# Mutations in a nanobody designed against CyaY

The target is the iron-sulfur cluster assembly protein CyaY from Rhodospirillales, a bacterial relative of frataxin.

Target sequence: MSLDESEFIKLAAQTLEKYLTAIEAVEPDDADADLQDGVLTIEFDDGRIFIVNRHVPLRQIWLSSPVSGAGHFDYQAGKWIAARDGRDLAVTLSAELSDLLNADVRLG

Starting nanobody (VHH): QVQLQESGGGLVQPGGSLRLSCAASGTNVRLSNLGWYRQAPGKERELVASILVSDQTYYAESVEGRFTISRDNVKNTLYLQMNSLKPEDTAMYYCRDEFSGSWGQGTQVTVSS

The target site comprises strand residues Val39, Ile51, Asn53, Arg54, His55, Trp62, Leu63 and Ser64, helical residues Glu5, Ile9, Val56, Pro57 and Leu58, and loop residue Asp37.

All structures and binding effects here are computed, not measured. Each trial mutates the parent sequence, the best nanobody so far, and is compared with it. Target residues are labelled as such, and all others belong to the nanobody, which is numbered sequentially rather than by an antibody scheme.

Trial 1. The p.Tyr58Asn + p.Phe99Leu variant is predicted to bind worse. In the parent, Tyr58 (CDR2) rests against target Leu58 and Trp62, and Phe99 (CDR3) against target Asp37 and Val39. The variant has no reliable binding pose. Losing both rings plausibly reduces nonpolar contact, and the parent is kept.

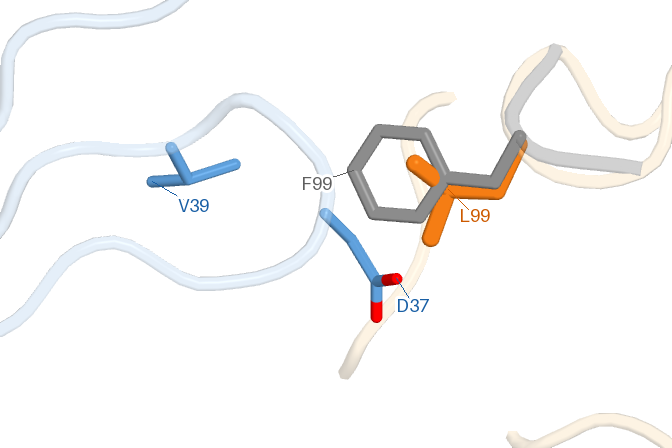
p.Phe99Leu is overlaid on the parent pose near target Asp37 and Val39, with the old side chain gray, the new one orange and target residues blue. Each close-up shows one of several predicted models, with close polar atoms joined by dashes; only those that persist from model to model count as bonds in the text.

Trial 2. With p.Ser54Thr + p.Phe99Leu, predicted affinity falls. Ser54 (CDR2) lies against target Ile51, where threonine's extra methyl group might be awkward. The variant cannot be placed with confidence, however, and the leucine may equally be responsible. Neither mutation is retained.

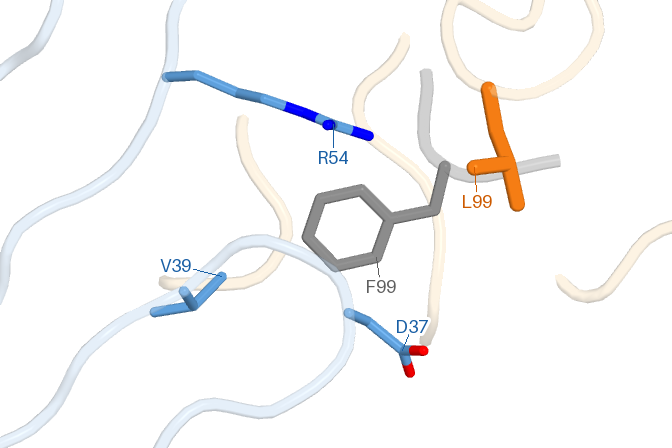
p.Phe99Leu is shown with target Asp37, Val39 and Arg54.

Trial 3. The predicted effect of p.Asn33Thr + p.Ser50Pro is negative. Asn33 (CDR1) hydrogen-bonds to target Asn53 and the backbone of target Arg54, while Ser50 (CDR2) hydrogen-bonds to target His55. Threonine has less reach, and proline cannot donate a hydrogen bond and may distort the strand. Either could explain the uncertain pose, and the parent stands.

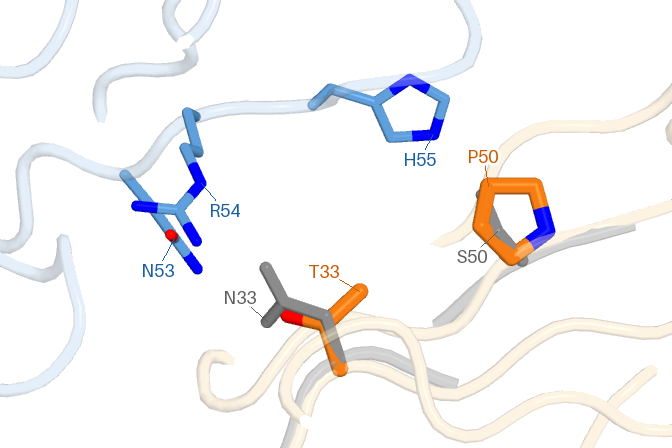
p.Asn33Thr + p.Ser50Pro is overlaid on the parent pose beside target Asn53, Arg54 and His55.

Trial 4. For p.Asn33Arg + p.Ser54Thr, predicted affinity falls, and the pair is discarded. No dependable pose emerges. Arginine replaces a compact hydrogen-bonding group with a long cation near target Arg54, so repulsion is plausible, although the threonine near target Ile51 may contribute.

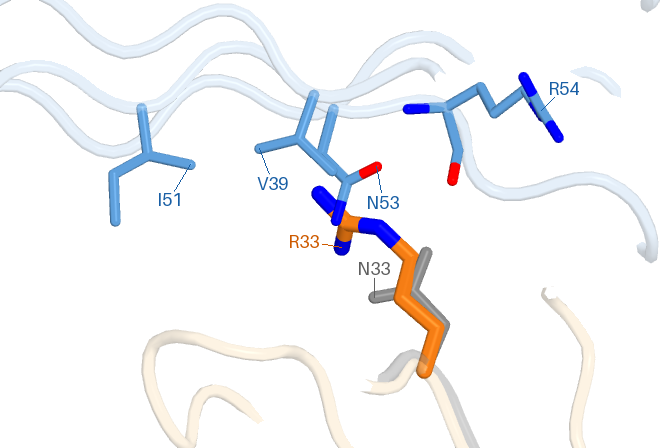
p.Asn33Arg is overlaid on the parent pose with target Val39, Ile51, Asn53 and Arg54.

Trial 5. The p.Ser50Ala + p.Arg96Ile variant is predicted to bind worse and is dropped. Alanine lacks the hydroxyl that bonds to target His55, and isoleucine removes the charge of Arg96 (CDR3), which only grazes target Glu5. With the new pose unresolved, the cost of each loss is unknown.

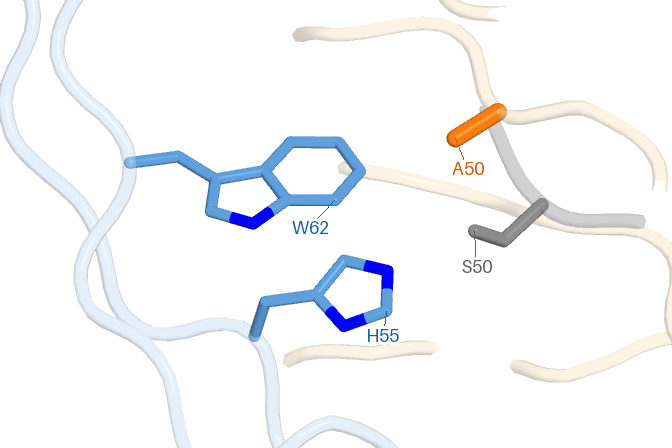
p.Ser50Ala is shown with target His55 and Trp62.

Trial 6. The pair p.Ser50Arg + p.Phe99Ser has a negative predicted effect. Arginine may be too large for serine's place against target His55, while serine at 99 offers little surface to target Asp37 and Val39. The model finds no convincing pose, and the parent is unchanged.

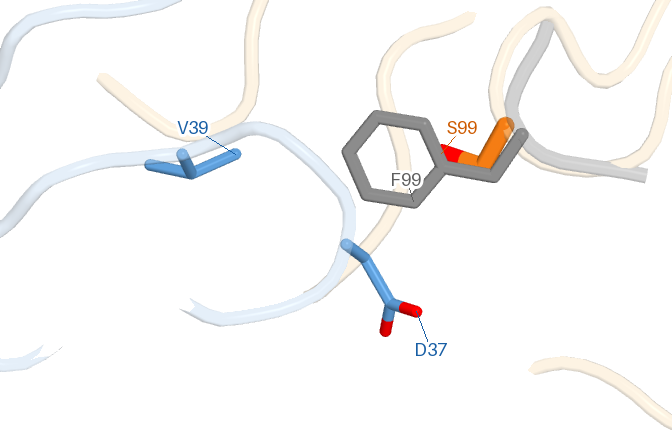
p.Phe99Ser is overlaid on the parent pose beside target Asp37 and Val39.

Trial 7. Predicted affinity falls with p.Asn33Thr + p.Ser54Lys, and neither is kept. Threonine may miss the hydrogen bonds that Asn33 makes to target Asn53 and Arg54, and lysine brings bulk and charge beside nonpolar target Ile51. The pose is too uncertain to confirm either idea.

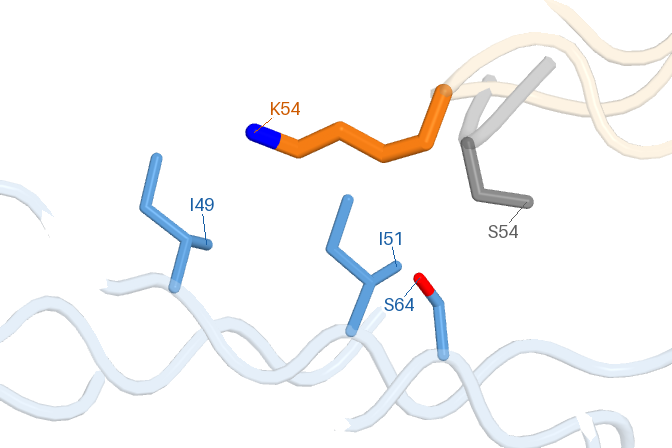
p.Ser54Lys is overlaid on the parent pose near target Ile49, Ile51 and Ser64.

Trial 8. With p.Leu52Arg + p.Phe99Leu, the nanobody is predicted to bind worse. Leu52 (CDR2) sits against the rings of target His55 and Trp62, where burying a charge is probably costly. The variant lacks a reliable pose, as do the earlier ones carrying Leu99, so arginine cannot be singled out. The parent stays.

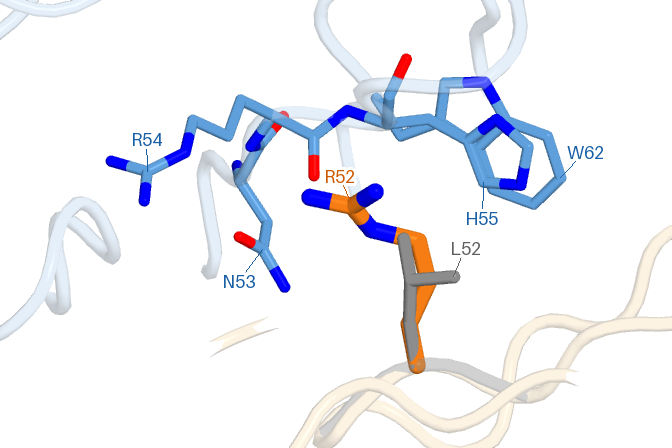
p.Leu52Arg is overlaid on the parent pose with target Asn53, Arg54, His55 and Trp62.

Trial 9. With p.Leu31Lys + p.Phe99Ile, predicted affinity rises sharply. Position 31 (CDR1) has no stable target contact before or after, and Ile99 keeps phenylalanine's contact with target Asp37 but loses target Val39. These contacts do not explain the gain, which cannot be assigned to either mutation. This variant becomes the parent sequence.

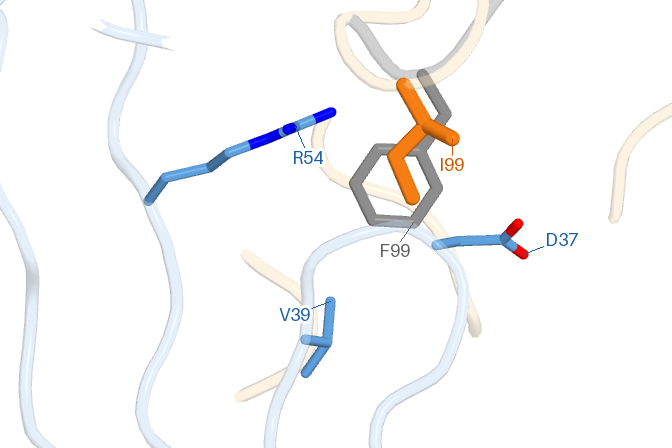
p.Phe99Ile is shown with target Asp37, Val39 and Arg54.

Trial 10. The p.Leu52Phe + p.Arg96Lys variant is predicted to bind much worse and is set aside. In the current parent, Arg96 forms a salt bridge with target Glu5, and Leu52 still meets target His55 and Trp62. Both mutations preserve chemical class, yet no credible pose results. Phenylalanine may crowd the target rings, or lysine may lack arginine's reach.

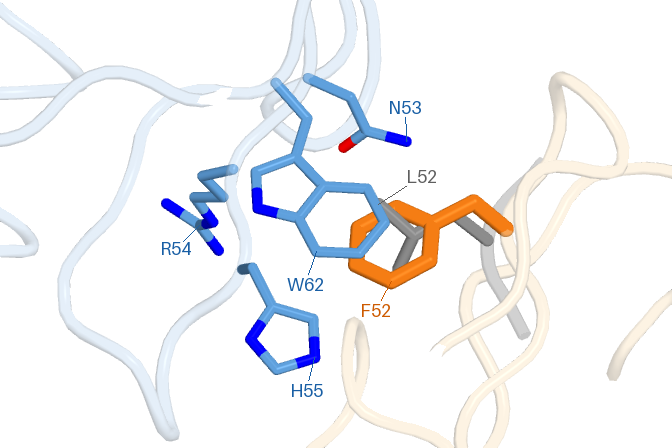
p.Leu52Phe is shown with target Asn53, Arg54, His55 and Trp62.

Trial 11. The predicted effect of p.Asn33Asp + p.Ser50Asp is positive. Asp33 trades asparagine's hydrogen bonds for a salt bridge with target Arg54, while Asp50 keeps serine's hydrogen bond and close contact with target His55. Short acidic side chains appear to suit this part of the site, though neither is tested alone. Elsewhere, Lys31 now touches target Asp37, and Val53 (CDR2) meets target Asp37 and Val39. Ser54 leaves target Ile51, Ile99 leaves target Asp37, and Gln56 (CDR2) loses its hydrogen bond to the backbone of target Leu63. Both aspartates are carried forward.

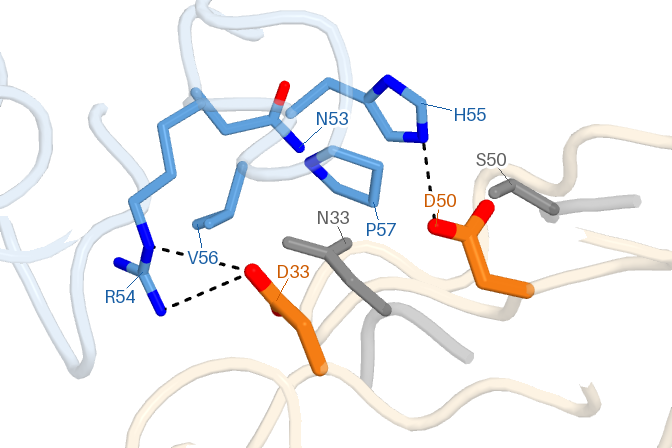
p.Asn33Asp + p.Ser50Asp is shown with target Asn53, Arg54, His55, Val56 and Pro57.

Trial 12. For p.Leu52Lys + p.Gln56Ser, predicted affinity falls steeply. In the parent, Gln56 hydrogen-bonds to target Asn53 and, like Leu52, lies against target Trp62. A charge at 52 and a shorter side chain at 56 could both weaken packing on that ring. The variant has no trustworthy pose and is not retained.

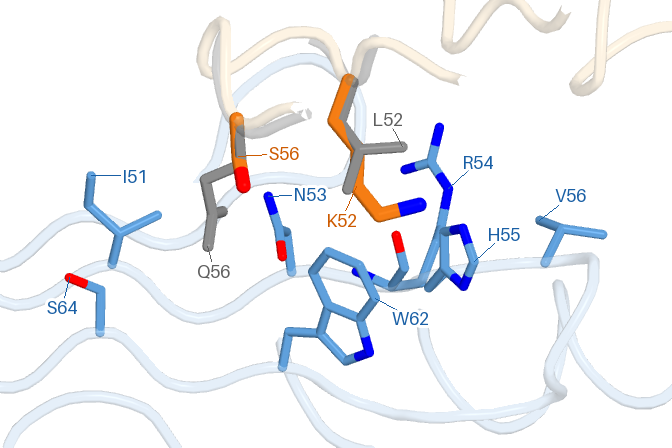
p.Leu52Lys + p.Gln56Ser is overlaid on the parent pose near target Ile51, Asn53, His55 and Trp62.

Trial 13. The p.Lys31Arg + p.Gln56Met variant is predicted to bind better. Arg31 preserves lysine's contact with target Asp37 and adds a salt bridge to it. Met56 gives up the hydrogen bond to target Asn53 but extends its packing from target Trp62 to target Ile51 and Ser64. A flexible nonpolar side chain plausibly suits this largely hydrophobic patch, but the gain may come from either mutation. Both enter the parent sequence.

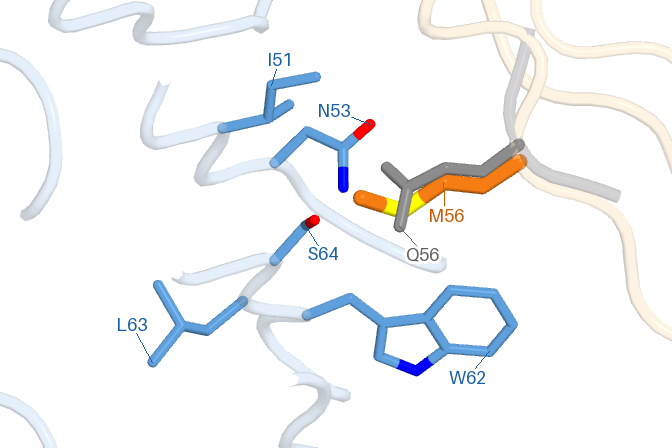
p.Gln56Met is shown with target Ile51, Asn53, Trp62, Leu63 and Ser64.

Trial 14. The pair p.Ser54Asp + p.Glu98Asp has a strongly negative predicted effect. Asp54 keeps the parent's hydrogen bond to target Asn53, but packs against that residue and target Ile51 instead of target Val39. At 98 (CDR3), aspartate retains glutamate's contact with target Pro57 and adds target Val56. The contacts offer no clear cause, although placing carboxylates against nonpolar residues may carry a desolvation cost. The parent is kept.

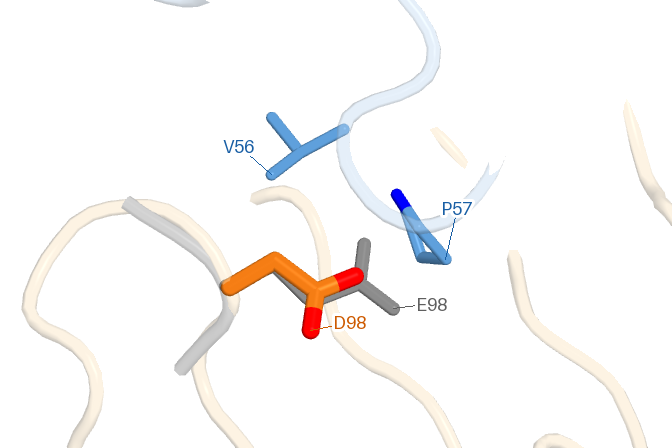
p.Glu98Asp is shown with target Val56 and Pro57.

Trial 15. Predicted affinity falls markedly with p.Asp33Arg + p.Tyr58Asn, and both are discarded. Arginine reverses the charge that pairs with target Arg54, and asparagine removes the ring lying against target His55, Leu58 and Trp62. Either could account for the absence of a well-defined pose.

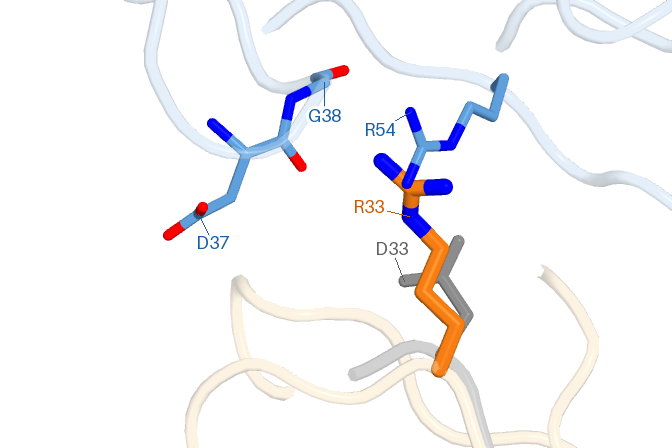
p.Asp33Arg is overlaid on the parent pose near target Asp37, Gly38 and Arg54.

Trial 16. With p.Leu52Phe + p.Glu98Leu, the nanobody is predicted to bind far worse, so the parent remains. The mutations replace the leucine against target His55 and Trp62 and the glutamate against target Pro57, and the pose becomes uncertain. Phe52 recurs from trial 10, suggesting a poor steric fit without proving it.

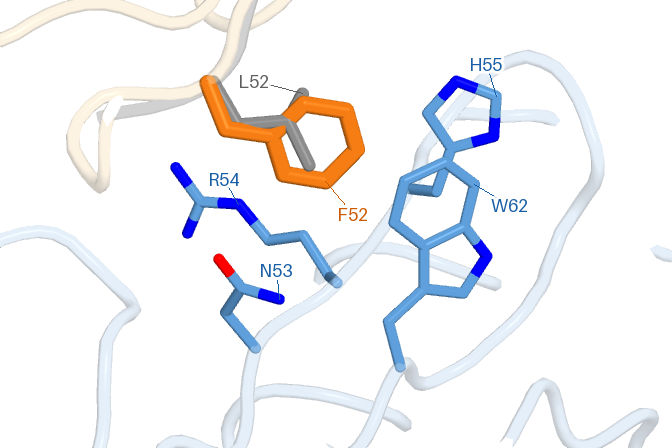
p.Leu52Phe is overlaid on the parent pose with target Asn53, Arg54, His55 and Trp62.

The best design overall comes from trial 13. Relative to the start it carries p.Leu31Arg + p.Asn33Asp + p.Ser50Asp + p.Gln56Met + p.Phe99Ile, and it is predicted to bind far better, with a confidently modelled interface.

Final sequence: QVQLQESGGGLVQPGGSLRLSCAASGTNVRRSDLGWYRQAPGKERELVADILVSDMTYYAESVEGRFTISRDNVKNTLYLQMNSLKPEDTAMYYCRDEISGSWGQGTQVTVSS

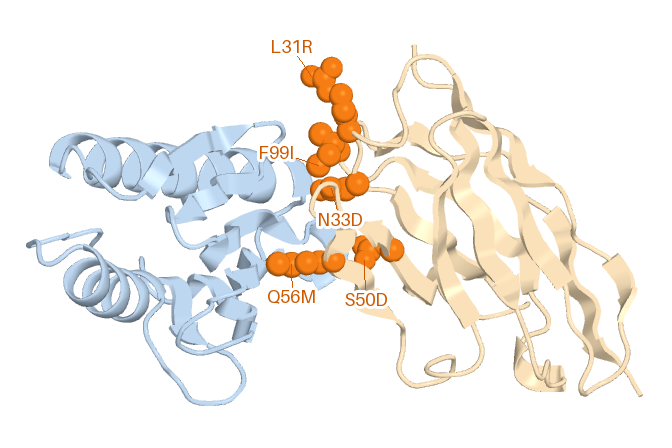
The final complex shows the target in pale blue, the nanobody in pale orange and side chains that differ from the start as orange spheres.

For this target, the predictions favor complementary charges alongside a closely packed nonpolar patch. Arg31, Asp33 and Arg96 pair with target Asp37, Arg54 and Glu5, respectively, and a short polar side chain at 50, here aspartate, hydrogen-bonds to target His55. Leu52, Met56 and Tyr58 supply aliphatic and aromatic surface around target Trp62. Val53 and a small Ser54 meet target Val39, framework Leu47 and Glu98 meet target Pro57, and Ile99 rests on target Arg54.

The predictions disfavor arginine or threonine at 33; proline, alanine or arginine at 50; cationic or aromatic replacements for Leu52; larger side chains at 54; serine at 56; asparagine at 58; and leucine or serine at 99. They also favor leaving Arg96 and Glu98 in place. Because every trial changes two positions, these preferences are inferred from pairs of mutations.